Mutating a nanobody against a Chloroflexales four helix bundle protein

The target is a four helix bundle protein from Chloroflexales: MTPFEQQLMERLEDYALRIIAVYNALPDYPASGHQVAQVLGKQLLRSGTSVGANYAEAIRSHSLADKAARQQICIKELEETAYWLRLLVKADLIAALRLESLLAETSELTAIFVASVCKLKNET

The starting nanobody, numbered sequentially along its chain, is: QVQLVESGGGLVQAGGSLRLSCVVSGSISDDDIVGWYRQAPGKQRELVAAISIKGHTFYVDSVKGRFTISKDNAKKTVYLQMNSLKPEDTADYFCNLRDFLTRSSSVWGQGTQVTVSS

Computed backbone of the complex, before any changes:
Amino acid sequence: MTPFEQQLMERLEDYALRIIAVYNALPDYPASGHQVAQVLGKQLLRSGTSVGANYAEAIRSHSLADKAARQQICIKELEETAYWLRLLVKADLIAALRLESLLAETSELTAIFVASVCKLKNET
Amino acid sequence: QVQLVESGGGLVQAGGSLRLSCVVSGSISDDDIVGWYRQAPGKQRELVAAISIKGHTFYVDSVKGRFTISKDNAKKTVYLQMNSLKPEDTADYFCNLRDFLTRSSSVWGQGTQVTVSS
Repeated sequence: MTPFEQQLMERLEDYALRIIAVYNALPDYPASGHQVAQVLGKQLLRSGTSVGANYAEAIRSHSLADKAARQQICIKELEETAYWLRLLVKADLIAALRLESLLAETSELTAIFVASVCKLKNET
Repeated sequence: QVQLVESGGGLVQAGGSLRLSCVVSGSISDDDIVGWYRQAPGKQRELVAAISIKGHTFYVDSVKGRFTISKDNAKKTVYLQMNSLKPEDTADYFCNLRDFLTRSSSVWGQGTQVTVSS
């Protein structure tokens, strides 16, 4: 594992913990909206914590094609995570200001994986 | 003001088990996550497992299926049950409390040493 891969893996672990923290901040029983928050929050948990898991698989792959494919899955999970975060805001389940830095990180991580996939497909 | 005190470290043979405890004193917010980290000699501190105040858990791949994080809210204690220990699990183990939503400052314990002999 390269220093870059190690640092990105640690960044994705931190990201997963931030996603869990969002879920903890959502309305809980018996607050209004707690049932919707639970449904959307579980989708968020799955997608947001899957990014690091898929990257770990990419690191262990010996095929450039499989590395690219696993990192494409990371991109899909990040895009889905952004969707759930925005939906939680639109549903008034968490204030937009509380998610601002996490949405920025989601976008930055997406750009990192897009660049990585492009590089892997152009290995020359 | 929050303080964390780890205990339960020691010497164990490979394949053995240990349970670490992290006692939290002071106030905990709903956004806080308690994490167990480890640091082997000459390496950087790394996440092992984490648990939120509502009980959601996270594990790094190298410990999945072997380690279990849990909490006892009445005792303000977070546990790390470590089974099937390997020599590569040898490290100082630290607990950490941090608000991961705001990314504000974190609190660390003093650590407890785990040594796994072959």

All structures here are predicted, and every effect on binding comes from a calculation rather than an experiment.

1. The first mutation is F100L, in the nanobody's CDR3, where Phe100 packs against Leu17 and Arg18 on a target helix. Computed binding goes down sharply, and the mutant has no reliable docked position. Leucine is still hydrophobic, but it is smaller and lacks a flat face. The ring is probably needed to cover both Leu17 and the long aliphatic stem of Arg18.

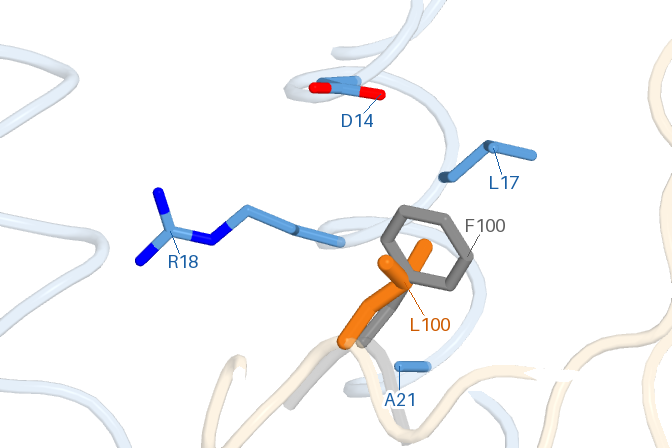
F100L beside target Asp14, Leu17, Arg18 and Ala21, with the old side chain gray, the new one orange and the target's residues blue. Each close-up shows one of several predicted models, with close polar atoms joined by dashes; some don't hold up in repeat predictions, and the text doesn't count them.

2. Next door in CDR3, L101Y replaces a leucine that rests against the target's Arg98. The calculation strongly disfavors this mutant and cannot place it on the target with confidence. Tyrosine can pair well with arginine, but its rigid ring and polar tip may not fit the space that leucine occupies.

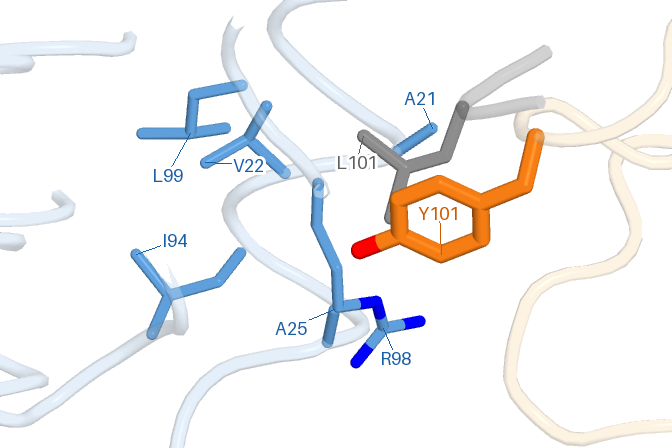
L101Y laid onto the parent's pose, near target Ala21, Val22, Ala25, Ile94, Arg98 and Leu99.

3. Ser52, in CDR2, hydrogen bonds to the target's Asn24, and S52R swaps it for a long, charged residue. The mutant ranks far worse, with no dependable model of the complex. A serine that reaches the target must lie close to it, so arginine likely has too little room.

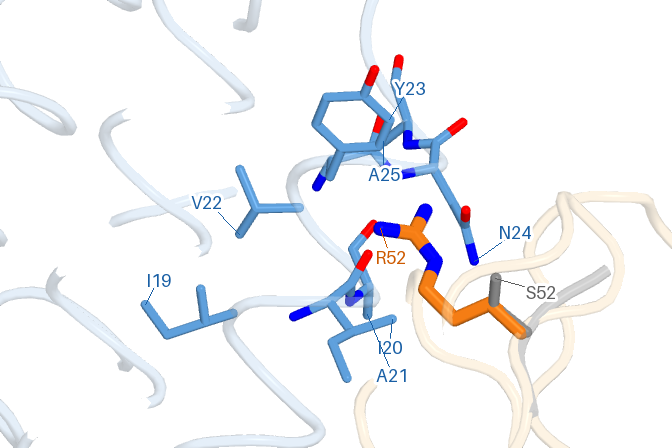
S52R superimposed on the parent's pose, with the target stretch from Ile19 to Ala25.

4. K54I changes a CDR2 lysine with several roles. It hydrogen bonds to the backbone of target Asn24 and Leu26, packs on Asn24 and forms a salt bridge with Asp28. The mutation is computed to be highly unfavorable, and no convincing binding mode emerges. Backbone carbonyls where a helix ends often lack hydrogen-bond partners. Lysine's amino group can plausibly serve them, whereas isoleucine's side chain has no donor.

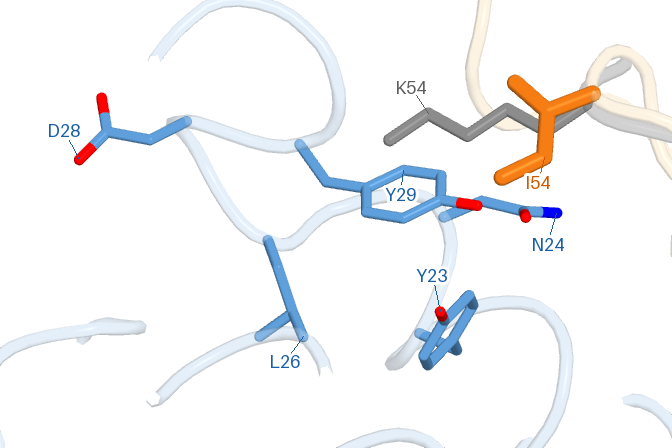
K54I with target Tyr23, Asn24, Leu26, Asp28 and Tyr29.

5. In CDR1, I33V trims one carbon from an isoleucine that contacts the target's Leu17, Ile20 and Ala21. This is expected to hurt a great deal, and the placement of the nanobody becomes uncertain. Those three residues form a hydrophobic patch on one face of the helix, and valine may be too short to pack snugly against it.

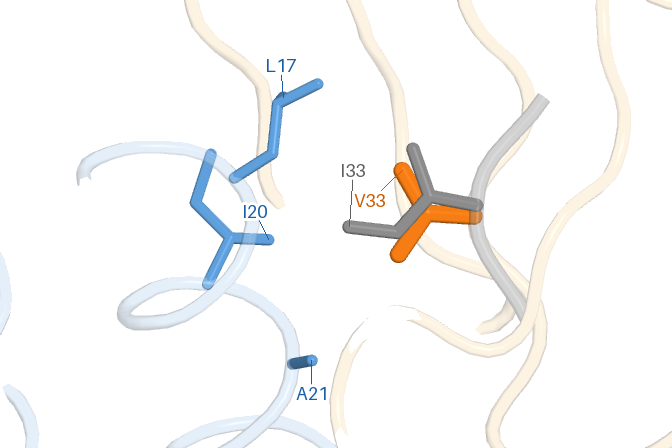
I33V facing target Leu17, Ile20 and Ala21.

6. S52L puts a hydrophobic side chain in place of the nanobody serine that hydrogen bonds to target Asn24. Computed binding falls steeply, leaving no trustworthy complex to inspect. Leucine and arginine differ in chemistry but are both much larger than serine, which points to crowding as a shared problem.

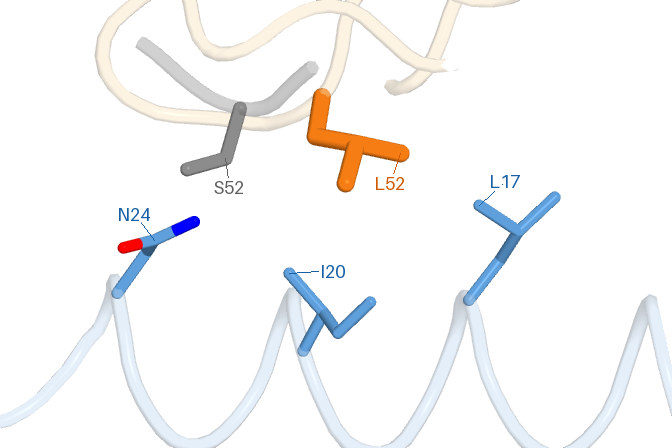
S52L near target Leu17, Ile20 and Asn24.

7. This mutant combines D31I and K54R. In the parent, CDR1's Asp31 forms a salt bridge with target Arg98, while Lys54 engages target Asn24, Leu26 and Asp28. The pair is heavily disfavored by the calculation, and its docking is unresolved. Isoleucine cannot make the salt bridge, and arginine's broad tip may not fit where lysine's does, but the two effects cannot be separated.

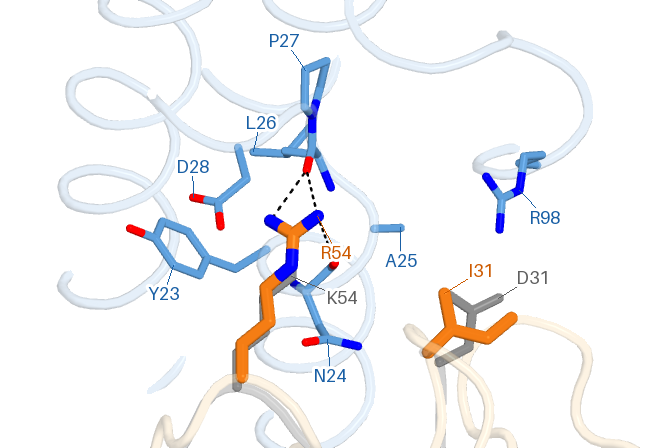
K54R and D31I, with target residues Tyr23 through Asp28 and Arg98.

8. The nanobody has its own Arg98, in CDR3, which only grazes the target's Asp14. R98Y makes it a tyrosine. The mutant ranks far below the parent and finds no well-defined position on the target. So faint a contact does not explain the loss, though the arginine might support the shape of CDR3 or complement the nearby negative charge.

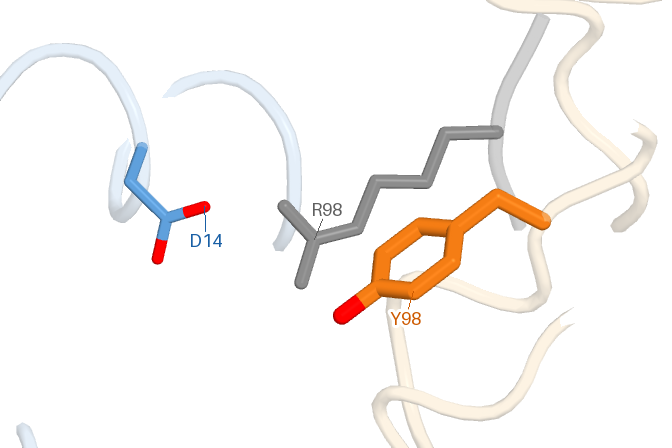
The nanobody's R98Y mutation, with target Asp14.

9. A50S adds a hydroxyl to a CDR2 alanine that sits against target Leu17. The calculation finds this very unfavorable and yields no credible bound arrangement. The nanobody's Ile33, Leu47, Phe58 and Phe100 also surround Leu17, so the hydroxyl would probably be buried among hydrophobic groups without a partner.

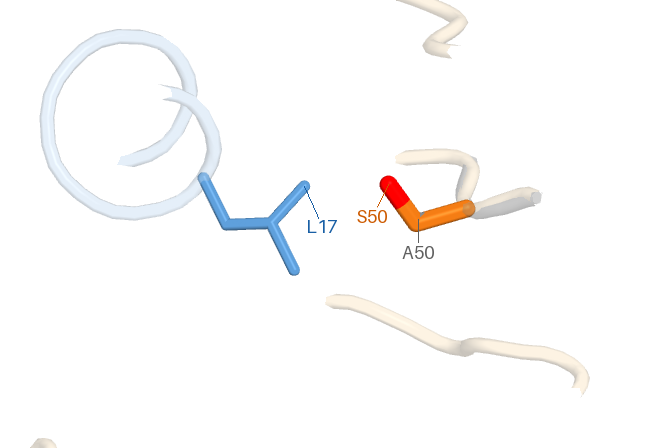
A50S overlaid on the parent's pose, next to target Leu17.

10. D30S removes a negative charge from CDR1, at an aspartate that just brushes target Asn24. Computed binding goes up, and this mutant becomes the parent. Ser30 hydrogen bonds to Asn24 through its own backbone, and elsewhere the nanobody's His56 gains contact with target Leu45. Since the new bond does not use the serine hydroxyl, the benefit may come from letting the loop settle differently.

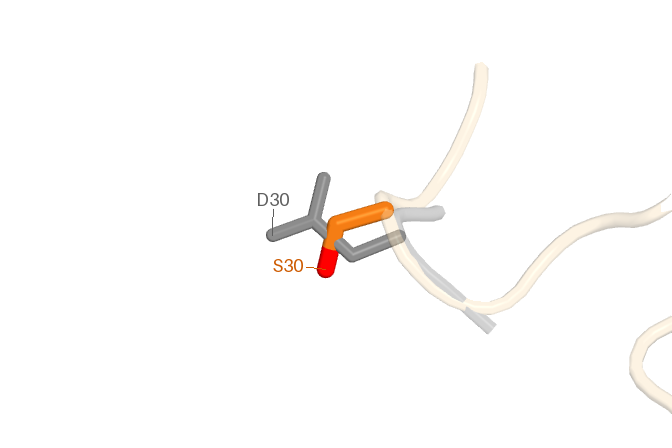
D30S, with no target residue near enough to be drawn.

11. S52R is now made in the parent carrying Ser30, where the nanobody's Ser52 still hydrogen bonds to target Asn24. The calculation disfavors it by a wide margin, again without a reliable complex. The change in CDR1 does not seem to have opened any room at position 52.

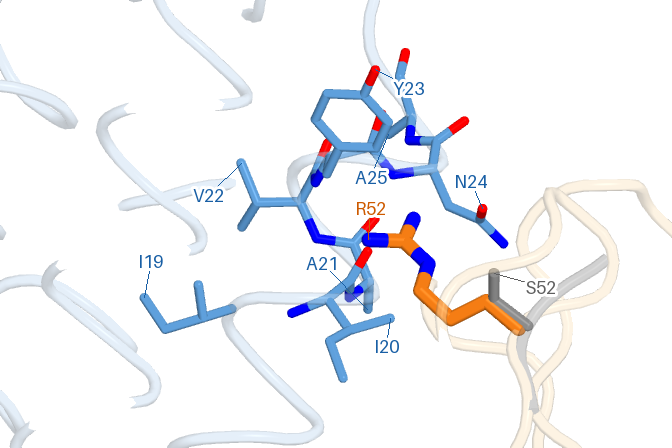
S52R laid onto the pose of the Ser30 parent, with target Ile19 through Ala25.

12. H56L alters the CDR2 histidine that lies against target Tyr23 and Leu45. The mutation is favored by the calculation and is carried forward. Leu56 keeps both contacts and adds target Ile20. The nanobody's Phe58 now reaches Ile20 too, and Ser52 packs on Asn24, while Lys54 loses its salt bridge to Asp28. This largely hydrophobic surface probably suits leucine better than a polar imidazole, and the salt bridge appears dispensable.

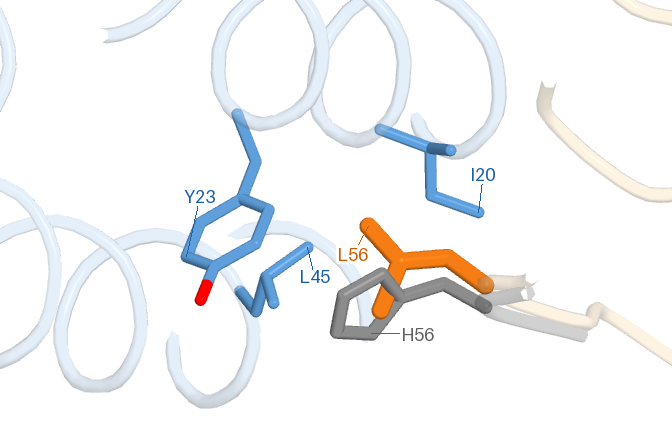
H56L among target Ile20, Tyr23 and Leu45.

13. D31Y and L56T are made together. The parent's Asp31 pairs with target Arg98, and its Leu56 touches target Ile20, Tyr23 and Leu45. The double mutant ranks better and takes over as the parent. Tyr31 has no persistent target contact, Thr56 keeps Ile20 and Leu45 but not Tyr23, and Ser30 loses its backbone hydrogen bond to Asn24. These losses do not explain the gain, and neither mutation can be credited alone. They do suggest that the Asp31 salt bridge is not essential, and that a smaller residue can cover Ile20 and Leu45.

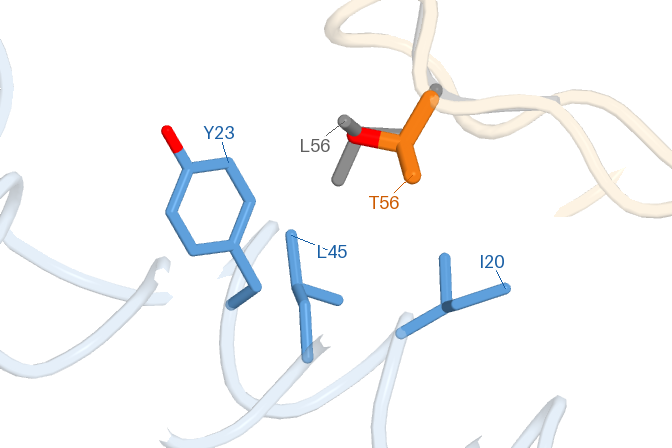
L56T with target Ile20, Tyr23 and Leu45.

14. In CDR1, D32S replaces an aspartate that lightly touches target Ala21 and Asn24. Computed binding drops a long way. Ser32 makes no lasting contact with the target, although the nanobody's Tyr31 now packs on target Ala25 and Arg98, and its own Arg98 forms a salt bridge with target Asp14. Added contacts therefore need not mean a better design. They leave the drop unexplained, but Asp32 may help organize the binding loops.

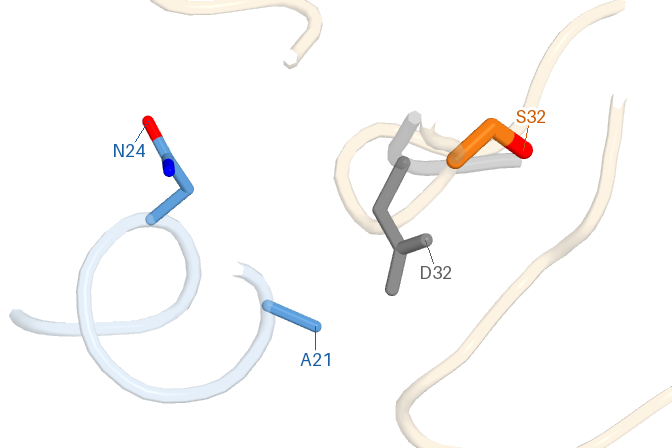
D32S near target Ala21 and Asn24.

15. K54Y puts an aromatic ring at CDR2 position 54. In the current parent, the lysine hydrogen bonds to the backbone of target Tyr23, Asn24 and Leu26, bonds to Asn24 through its own backbone, and packs on Asn24 and Asp28. The mutation is expected to hurt badly, and the model settles on no clear binding mode. A single hydroxyl on a rigid ring is unlikely to replace an amino group that can serve three carbonyls.

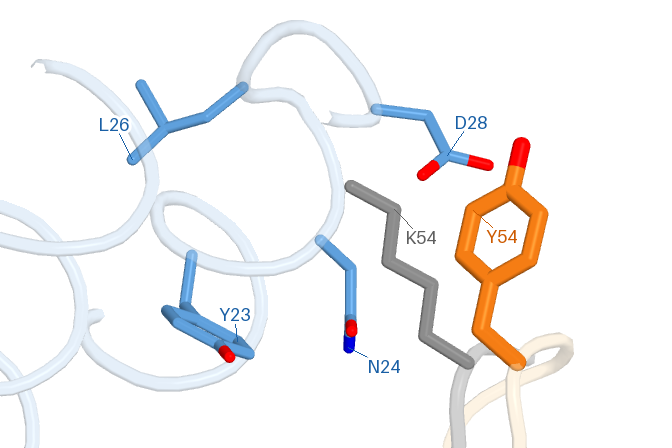
K54Y beside target Tyr23, Asn24, Leu26 and Asp28.

16. K54H is paired with R98K. The nanobody's Lys54 holds the target backbone at Tyr23, Asn24 and Leu26, and its Arg98 makes only glancing contact with target Asp14. This mutant ranks worse, so the parent stays. His54 packs on Asn24 and makes several hydrogen bonds with it but reaches no other target residue, and Lys98 has no stable contact. Histidine's shorter reach is a plausible cause, although R98K may also contribute.

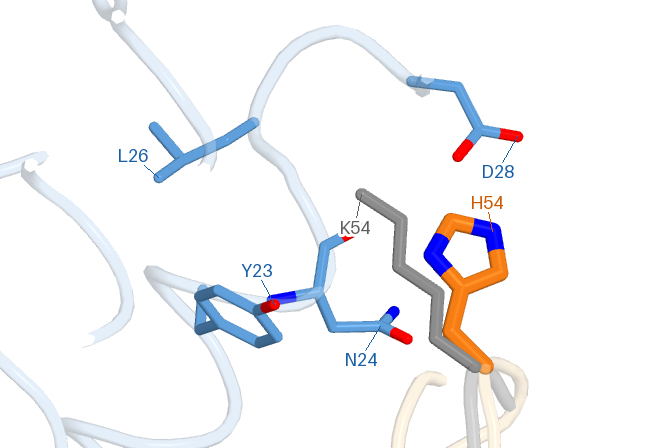
K54H with target Tyr23, Asn24, Leu26 and Asp28.

The best design overall is mutant 13, which carries D30S, D31Y and H56T, the last reached by way of leucine. It ranks far better than the starting nanobody, and its interface is predicted with confidence.

Its sequence is: QVQLVESGGGLVQAGGSLRLSCVVSGSISSYDIVGWYRQAPGKQRELVAAISIKGTTFYVDSVKGRFTISKDNAKKTVYLQMNSLKPEDTADYFCNLRDFLTRSSSVWGQGTQVTVSS

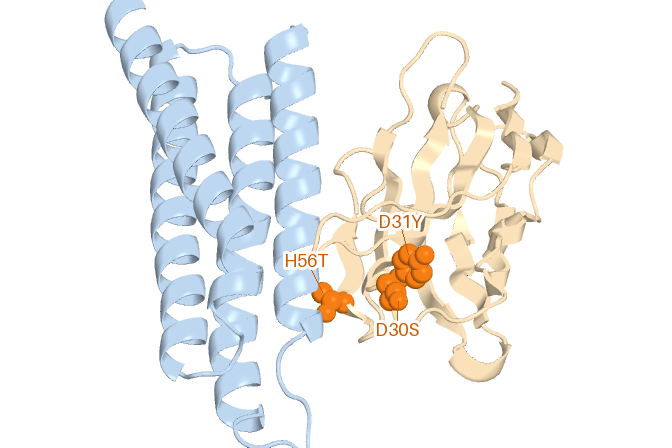
The final complex, with the target pale blue, the nanobody pale orange and the side chains that differ from the start as orange spheres.

The predictions favor a binder that closely covers the target's hydrophobic helix face at Leu17, Ile20 and Ala21. The nanobody does this with a full-length isoleucine at 33, a small nonpolar alanine at 50 and an aromatic ring at 100, joined by Leu47 and Phe58. Leu101 extends the cover to target Ala21 and Val22 in the final model. At nanobody position 56, leucine is preferred to histidine against target Ile20 and Leu45, and threonine also serves, at least alongside Tyr31.

Around target Asn24, the predictions favor a small residue at nanobody position 52, serine over aspartate at 30, and a lysine at 54 that donates hydrogen bonds to the target backbone. Salt bridges to target Asp28 and Arg98 appear optional. One between framework Asp61 and target Arg60 is present in both the starting and final models, but is untested.

The changes to avoid, by these calculations, are smaller side chains at nanobody positions 33 and 100, a hydroxyl at 50, added bulk at 52 or 101, and replacement of Lys54. The nanobody's Asp32 and Arg98 are also best kept, even though they make little direct contact with the target.